The target is a TIGR04076 family protein from Candidatus Bipolaricaulota bacterium.

Target sequence: MSKYRITVVKRHSFQDLVDEYVPDHLHPSWGPCGKFTDGQVFDYKGTPPEGFCSRAFASIWGDLSVVMCKGNAGWINKPGTMITCCNDGLTPVVFKLERIEEESS

Starting binder: SKKAKAVIKEMIKIVVENGGKLSEYEMIKTAKELVKKHFGKKPSELSKKDLEELFEAFVDEGSKYTEKYNSNHNYNIMYAAGQLLYHIMLLAQ

Structure prediction before any mutation:
């Protein structure tokens, strides 16, 4: 039985955009997304994991669907893996999506 | 289930026929039509069990499709099919 894994691989901030568009009084608190921690792992079992940001989940669903259906992206160097991100244009979270075969674990 | 499998098979067929290029409005329309055709329901009337069966059918039938047709084209097709399933799930809320 296949397992599907979502891993937080990078929490990023486009600092030039934050500097320009985030109001000055919010800058001290405006950084990489606080809804996730680096390296955080979620095992996906058919429903959105508890605590997973709803916007992020909606953003990654299409790529997750392909991974779950044994699809492979030709631009990724590992079968069953995809790199994608949430749709936050200022402080995006980058996720790794993996299909993990039961017998290899 | 037989009903869930029928929805997913037809979903993939429609997406293939459109080259994975369904608009947002076409996806919503298709989602409603497929649920009505095979379950006899509006999406909002789907039970939790119905949705679980749709998800299971999606993974099963989607995997069969990608294993049979090995190409980069499969990525776009399954991505679009997944988005159509997502619309069914949203409309069911």
């Amino acid at each position: 039985m296949s397992k599907y894994r979502i891993t937080v691989v990078k929490r990023h901030s486009f600092q030039d955009l934050v500097d320009e568009y985030v109001p000055d009084h919010l800058h001290p608190s405006w950084g990489p997304c606080g809804k996730f921690t680096d390296g955080q792992v979620f095992d996906y079992k058919g429903t959105p994991p508890e605590g997973f940001c709803s916007r992020a989940f909606a953003s990654i669903w299409g790529d997750l669907s392909v991974v779950m259906c044994k699809g492979n992206a030709g631009w990724i160097n590992k079968p069953g893996t995809m790199i994608t991100c949430c749709n936050d244009g200022l402080t995006p979270v980058v996720f790794k999506l993996e299909r993990i075969e039961e017998e290899s674990s | 289930s037989k009903k869930a499998k029928a929805v997913i098979k037809e979903m993939i067929k429609i997406v293939v026929e459109n080259g994975g290029k369904l608009s947002e409005y076409e996806m919503i329309k298709t989602a409603k039509e497929l649920v009505k055709k095979h379950f006899g329901k509006k999406p909002s009337e789907l039970s939790k069990k119905d949705l679980e069966e749709l998800f299971e059918a999606f993974v099963d039938e989607g995997s069969k499709y990608t294993e049979k047709y090995n190409s980069n084209h499969n990525y776009n097709i399954m991505y679009a099919a997944g988005q159509l399933l997502y619309h069914i799930m949203l409309l069911a809320q």

All structures and binding effects here are predictions rather than measurements, and they may be mistaken.

The first step changed the binder's threonine 66 to serine and asparagine 72 to proline. Thr66 had hydrogen-bonded to the backbone of the target's Cys69, while Asn72 only grazed its Gly74. By the model, binding was about as likely as before, so the starting design remained the template, the best design so far. Serine kept the hydrogen bond, as its hydroxyl group would suggest, and the proline made no lasting contact.

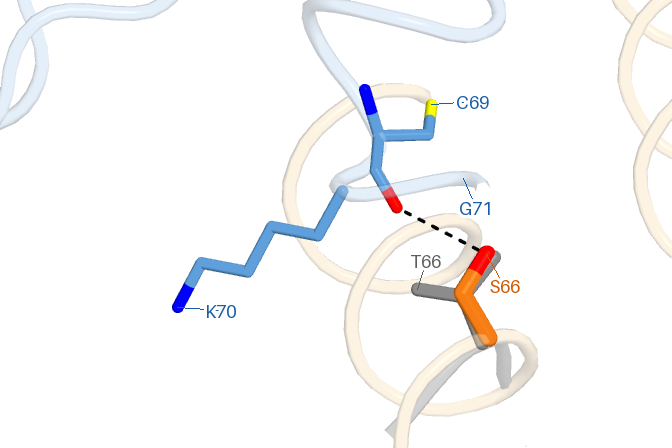
Threonine 66 to serine beside the target's Cys69, Lys70 and Gly71, with the old side chain gray, the new one orange and the target blue. Each close-up shows one of several predicted models, with close polar atoms joined by dashes; some don't hold up in repeat predictions, and the text doesn't count them.

Next came glutamate 67 to leucine and tyrosine 79 to arginine. Glu67 had formed a salt bridge with the target's Lys70, and Tyr79 had rested on its Gly62, Asp63 and Val66. The model judged this variant much less likely to bind and could not place it reliably. Losing either the charge pair or the aromatic ring could have been responsible.

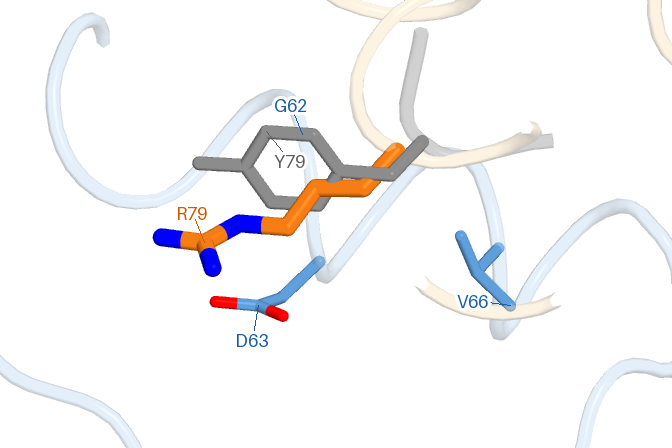
Tyrosine 79 to arginine, with the target's Gly62, Asp63 and Val66.

The third step combined phenylalanine 55 to tryptophan, serine 63 to valine and tyrosine 75 to valine. Phe55 had touched the target's Tyr44, Gly46 and Met68, and Ser63 its Lys70. Tyr75 had hydrogen-bonded to the target's Asp63 amid Val66, Asn72, Ala73, Trp75 and Met82. Predicted binding became less likely, with no dependable pose. Valine can match neither tyrosine's reach nor its hydroxyl, which makes position 75 a reasonable suspect.

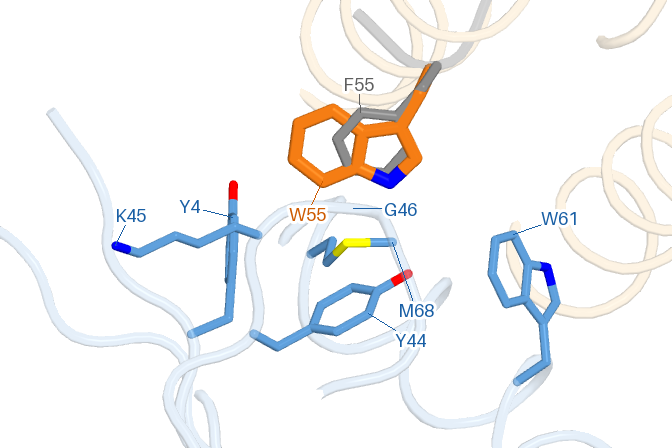
Phenylalanine 55 to tryptophan, near the target's Tyr44, Gly46, Trp61 and Met68.

Phenylalanine 58 to methionine was then tried with glycine 62 to aspartate and tyrosine 86 to leucine. Phe58 had lain against the target's Ser65 and Cys69, Gly62 had brushed Cys69, and Tyr86 had covered Ala58 and Trp61. The model found binding far less likely and gave no trustworthy arrangement. Two rings were gone and a charge had appeared close to the target, any of which might have hurt.

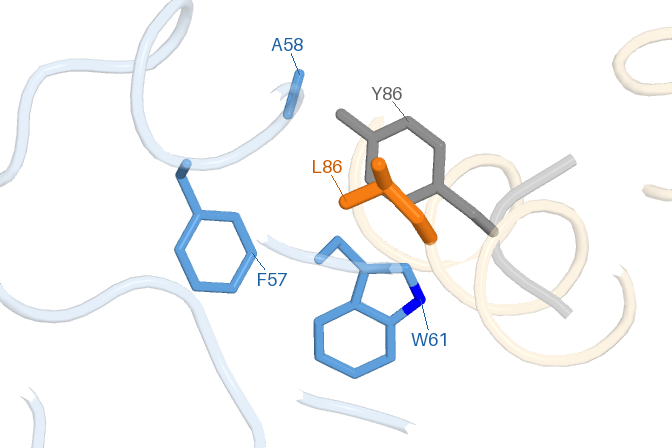
Tyrosine 86 to leucine, with the target's Phe57, Ala58 and Trp61.

Step five changed threonine 66 to isoleucine, glutamate 67 to leucine and tyrosine 79 to leucine. The old residues had supplied the hydrogen bond to the target's Cys69, the salt bridge to Lys70 and the packing around Asp63. This design was much less likely to bind, by the model, and its position was uncertain. Purely hydrocarbon side chains cannot make those polar interactions, which may explain the drop.

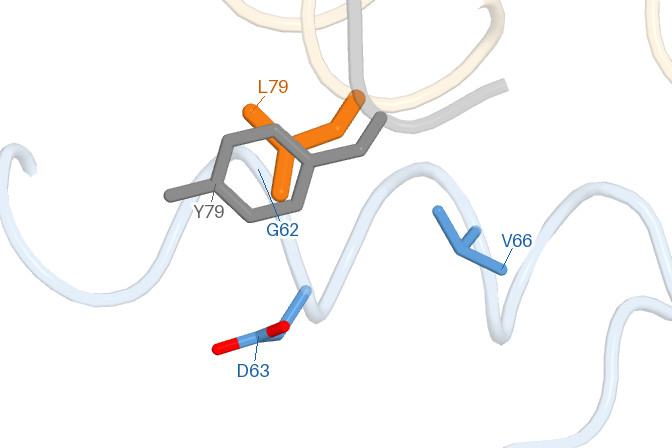
Tyrosine 79 to leucine, beside the target's Gly62, Asp63 and Val66.

The sixth step took glycine 62 to tyrosine, threonine 66 to glutamine and glycine 82 to asparagine. Gly62 and Thr66 had faced the target's Cys69, and the backbone of Gly82 had hydrogen-bonded to its Trp61. The modelled likelihood of binding fell sharply, and no convincing complex emerged. Glycine lets a helix approach its partner closely, so larger residues may have held the surfaces apart.

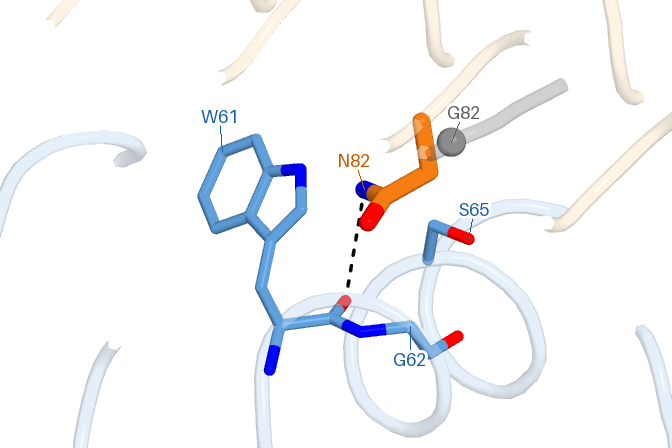
Glycine 82 to asparagine, with the target's Trp61, Gly62 and Ser65.

Step seven brought lysine 13 to serine, phenylalanine 55 to leucine and serine 71 to aspartate. Only Phe55 had been in steady contact, with the target's Tyr44, Gly46 and Met68. The model rated this design more likely to bind, and it became the template. Leu55 kept just the Gly46 contact, but the binder's Thr66 and Tyr75 now reached the target's Gly71, and its Asn72 met Trp75. The binder may have settled in a little differently, though no one mutation can take the credit.

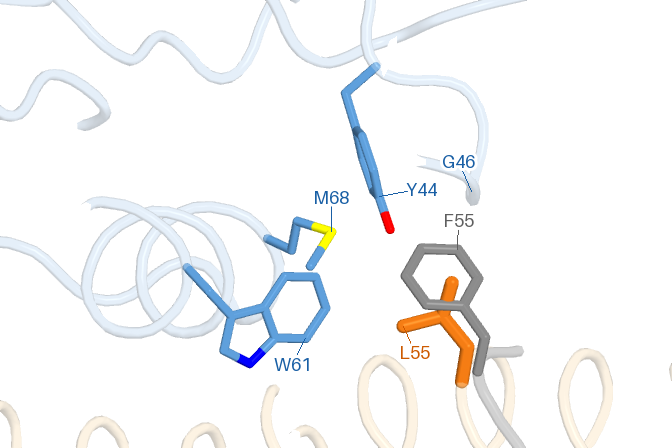
Phenylalanine 55 to leucine, among the target's Tyr44, Gly46, Trp61 and Met68.

The following step changed leucine 55 to phenylalanine, asparagine 70 to serine and asparagine 72 to glutamate. Leu55 had touched the target's Gly46, and Asn70 had skimmed its Gly71 and Asn72. The binder's own Asn72 had hydrogen-bonded to the Gly74 backbone and leaned on Trp75. Binding was less likely in the model. Phenylalanine recovered its earlier contacts, but Ser70 and Glu72 held none and Tyr75 left the target's Gly71, suggesting a weakened hold on that loop.

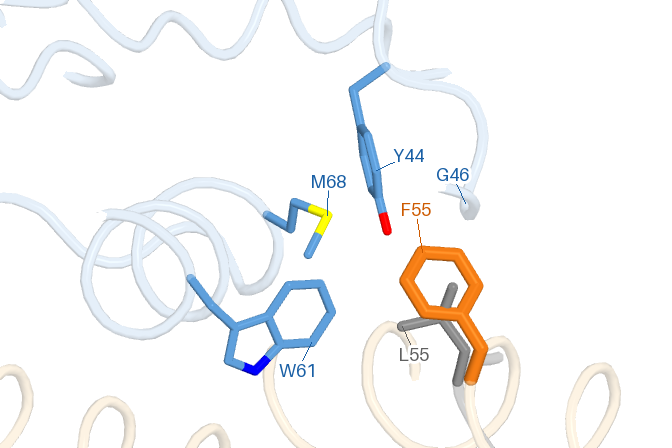
Leucine 55 to phenylalanine, with the target's Tyr44, Gly46, Trp61 and Met68.

Step nine paired phenylalanine 58 to leucine with asparagine 72 to proline. Phe58 had covered the target's Ser65 and Cys69, and Asn72 had engaged its Gly74 and Trp75. The pair made predicted binding less likely. Leu58 reached only Cys69, and Pro72 lay against Gly74 without a hydrogen bond. Proline may have cost more than in the first step because the asparagine now had a bond to lose, though the smaller residue at 58 could also be the cause.

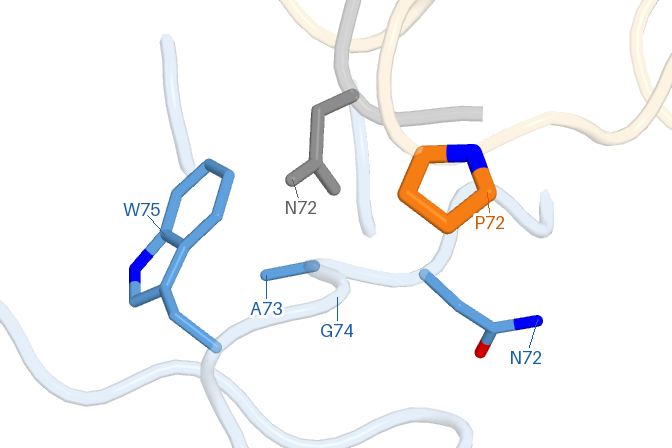
Asparagine 72 to proline, beside the target's Asn72, Ala73, Gly74 and Trp75.

Then came leucine 55 to isoleucine, glycine 62 to serine and methionine 89 to leucine. These positions had respectively touched the target's Gly46, grazed Cys69 and pressed on Trp61. Modest as the mutations looked, the model considered binding much less likely. Ile55 and Leu89 hardly reached their partners. Ser62 sat against Cys69 while the binder's Met78 lost both Cys69 and Val66, so even a small side chain at 62 may have displaced its neighbor.

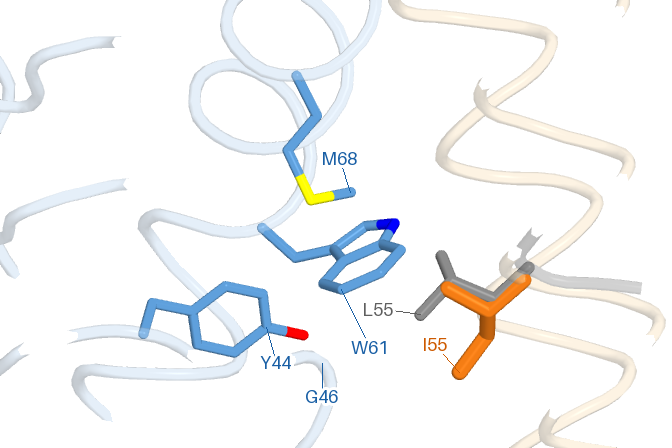
Leucine 55 to isoleucine, near the target's Tyr44, Gly46, Trp61 and Met68.

The eleventh step changed tyrosine 75 to arginine and tyrosine 79 to leucine. Both rings had met the target's Asp63, with Tyr75 hydrogen-bonding to it and also lying along Val66 and the loop from Gly71 to Trp75. The variant was far less likely to bind, by the model, which settled on no reliable pose. Arginine could in principle pair with aspartate, but that apparently did not make up for the two rings.

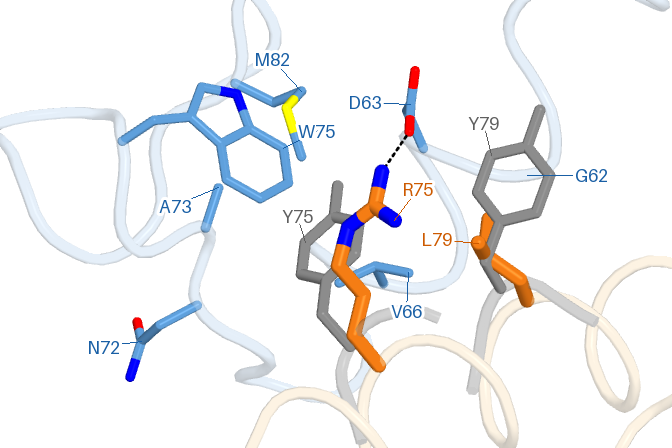
Tyrosine 75 to arginine and tyrosine 79 to leucine, with target residues including Asp63, Val66 and Trp75.

Step twelve took leucine 55 to asparagine, valine 59 to leucine and serine 63 to asparagine. They had touched the target's Gly46, Met68 and Lys70, respectively. The predicted chance of binding dropped steeply, and the binder's placement was unclear. A polar amide at 55 or extra bulk at 59 or 63 might have fitted poorly, but there were no reliable contacts to check.

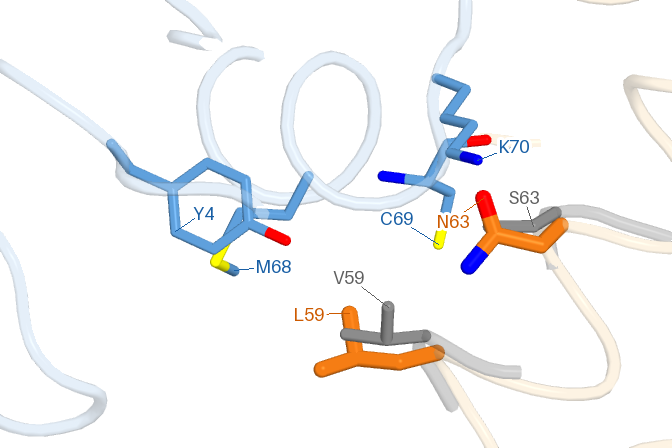
Serine 63 to asparagine and valine 59 to leucine, with the target's Tyr4, Met68, Cys69 and Lys70.

Serine 63 to valine was next combined with asparagine 70 to proline and methionine 78 to leucine. Ser63 had touched the target's Lys70, Asn70 had skimmed its Gly71 and Asn72, and Met78 had rested on Val66 and Cys69. This design was more likely to bind, by the model, and took over as the template.

Val63 added a contact with Cys69, and Leu78 kept methionine's partners. The backbone of Pro70 hydrogen-bonded to the target's Asn72, whose backbone also bonded to the binder's Asn74, although some contacts with the target's Gly71 and Trp75 faded. Proline may have stiffened the binder's loop in a useful shape. The result also hints that Val63 was not the problem in step three.

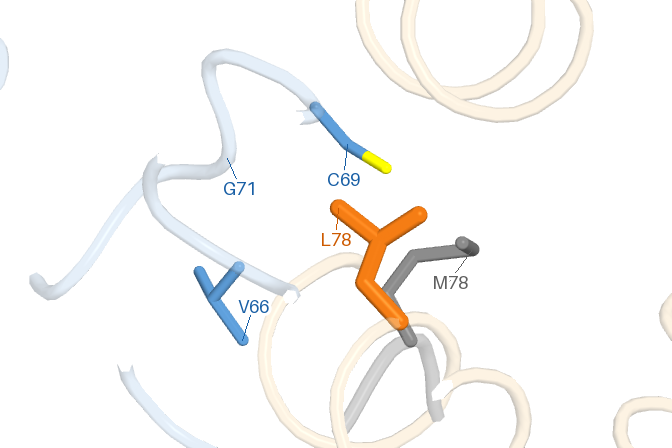
Methionine 78 to leucine, beside the target's Val66, Cys69 and Gly71.

Step fourteen changed valine 63 to tyrosine, asparagine 74 to arginine and tyrosine 75 to isoleucine. Val63 had touched the target's Cys69 and Lys70, while Asn74 and Tyr75 had hydrogen-bonded to its Asn72 and Asp63. The model made binding much less likely. Tyr63 kept only Lys70, Arg74 found no steady partner, and Pro70 lost its bond. Ile75 still packed on Val66, Ala73 and Trp75 but could not bond to Asp63, so packing alone was probably not enough.

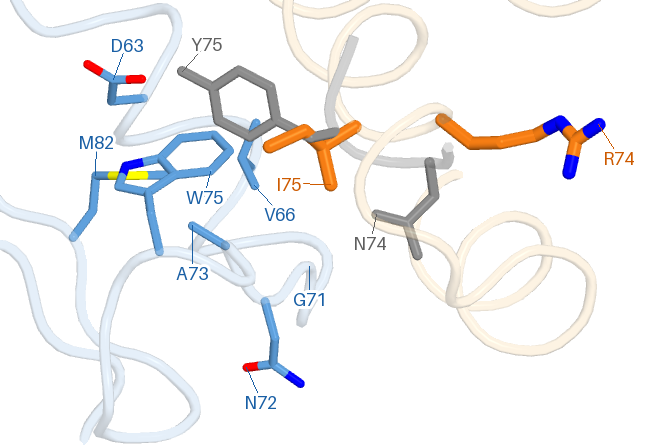
Tyrosine 75 to isoleucine and asparagine 74 to arginine, with target residues including Asp63, Val66, Asn72 and Trp75.

Phenylalanine 39 to methionine was then tried with threonine 66 to serine. Phe39 had no lasting target contact, while Thr66 had bonded to the backbone of the target's Cys69 and touched Lys70. Binding became more likely in the model, giving a new template. Ser66 bonded to the backbones of both residues, perhaps because its hydroxyl moved more freely without the methyl group. Serine had brought no gain in step one, so the new surroundings or Met39, still away from the target, may have mattered.

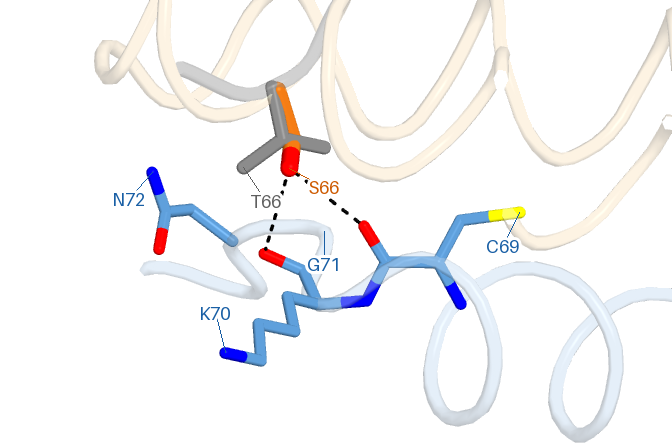
Threonine 66 to serine, with the target's Cys69, Lys70, Gly71 and Asn72.

Step sixteen introduced leucine 55 to lysine, aspartate 71 to lysine and tyrosine 79 to valine. Leu55 had touched the target's Tyr44 and Gly46, Asp71 had brushed its Asn72, and Tyr79 had spanned Gly62, Asp63 and Val66. By the model, the result was far less likely to bind. Lys55 hydrogen-bonded to the Gly46 backbone, but Lys71 made no steady contact and Val79 fell short of Asp63. Ser66 also lost its bond to the target's Lys70 and Pro70 its bond to Asn72, losses that probably outweighed the gain.

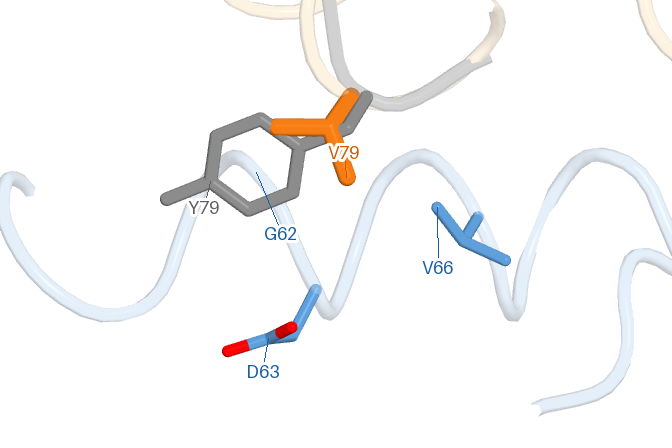
Tyrosine 79 to valine, beside the target's Gly62, Asp63 and Val66.

Another step paired valine 59 to tyrosine with tyrosine 86 to phenylalanine. Val59 had rested on the target's Met68, and Tyr86 on its Ala58 and Trp61. Predicted binding became much less likely. Both new residues kept those partners, so their own contacts do not explain the drop. Farther off, Ser66 and Asn74 lost their bonds to the target's Lys70 and Asn72, possibly because the bulky Tyr59 shifted the binder.

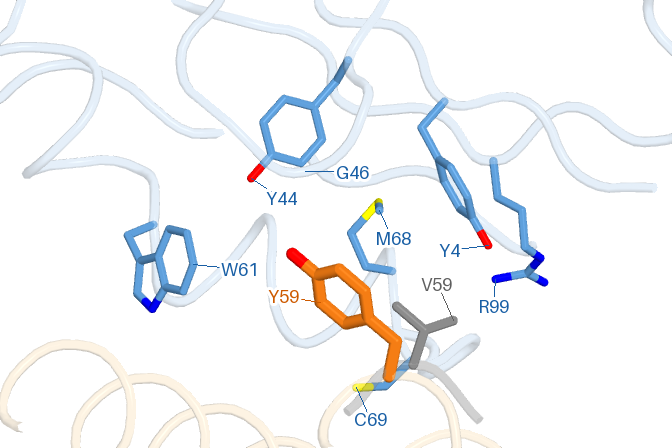
Valine 59 to tyrosine, among target residues including Tyr44, Trp61, Met68 and Cys69.

The best design overall was the template from step fifteen, which carried the mutations of steps seven, thirteen and fifteen. The model found it far more likely to bind than the starting design and was confident of its interface.

Final binder: SKKAKAVIKEMISIVVENGGKLSEYEMIKTAKELVKKHMGKKPSELSKKDLEELLEAFVDEGVKYSEKYPDNHNYNILYAAGQLLYHIMLLAQ

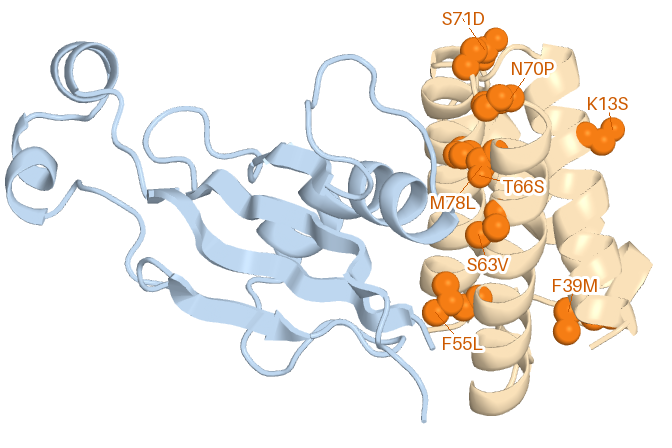
The final complex, with the target pale blue, the binder pale orange and side chains that differ from the start as orange spheres.

The predictions favor a binder that lays two helices against the target's helix from Ala58 to Cys69 and hydrogen-bonds to the loop beyond it. Since mutations always came in groups, the preference at each position is an inference. On the binder, Tyr75 appears central, offering a hydroxyl to the target's Asp63 and a ring to Val66 and Trp75, with Tyr79 alongside. Phe58 and Leu78 cover the target's Cys69, while Tyr86 and Met89 cover Trp61. Compact nonpolar residues suit the remaining packing: leucine at 55 by the target's Tyr44 and Gly46, valine at 59 by Met68, and valine at 63 by Cys69 and Lys70.

For the target's loop, the model favors a small hydroxyl side chain at binder position 66, proline at 70 and asparagine at 74, bonding to Cys69, Lys70 and Asn72. It argues against replacing the binder's Tyr75, Tyr79 or Glu67, giving its Gly62 or Gly82 a side chain, or enlarging Val59, since every variant that did so was predicted to be less likely to bind.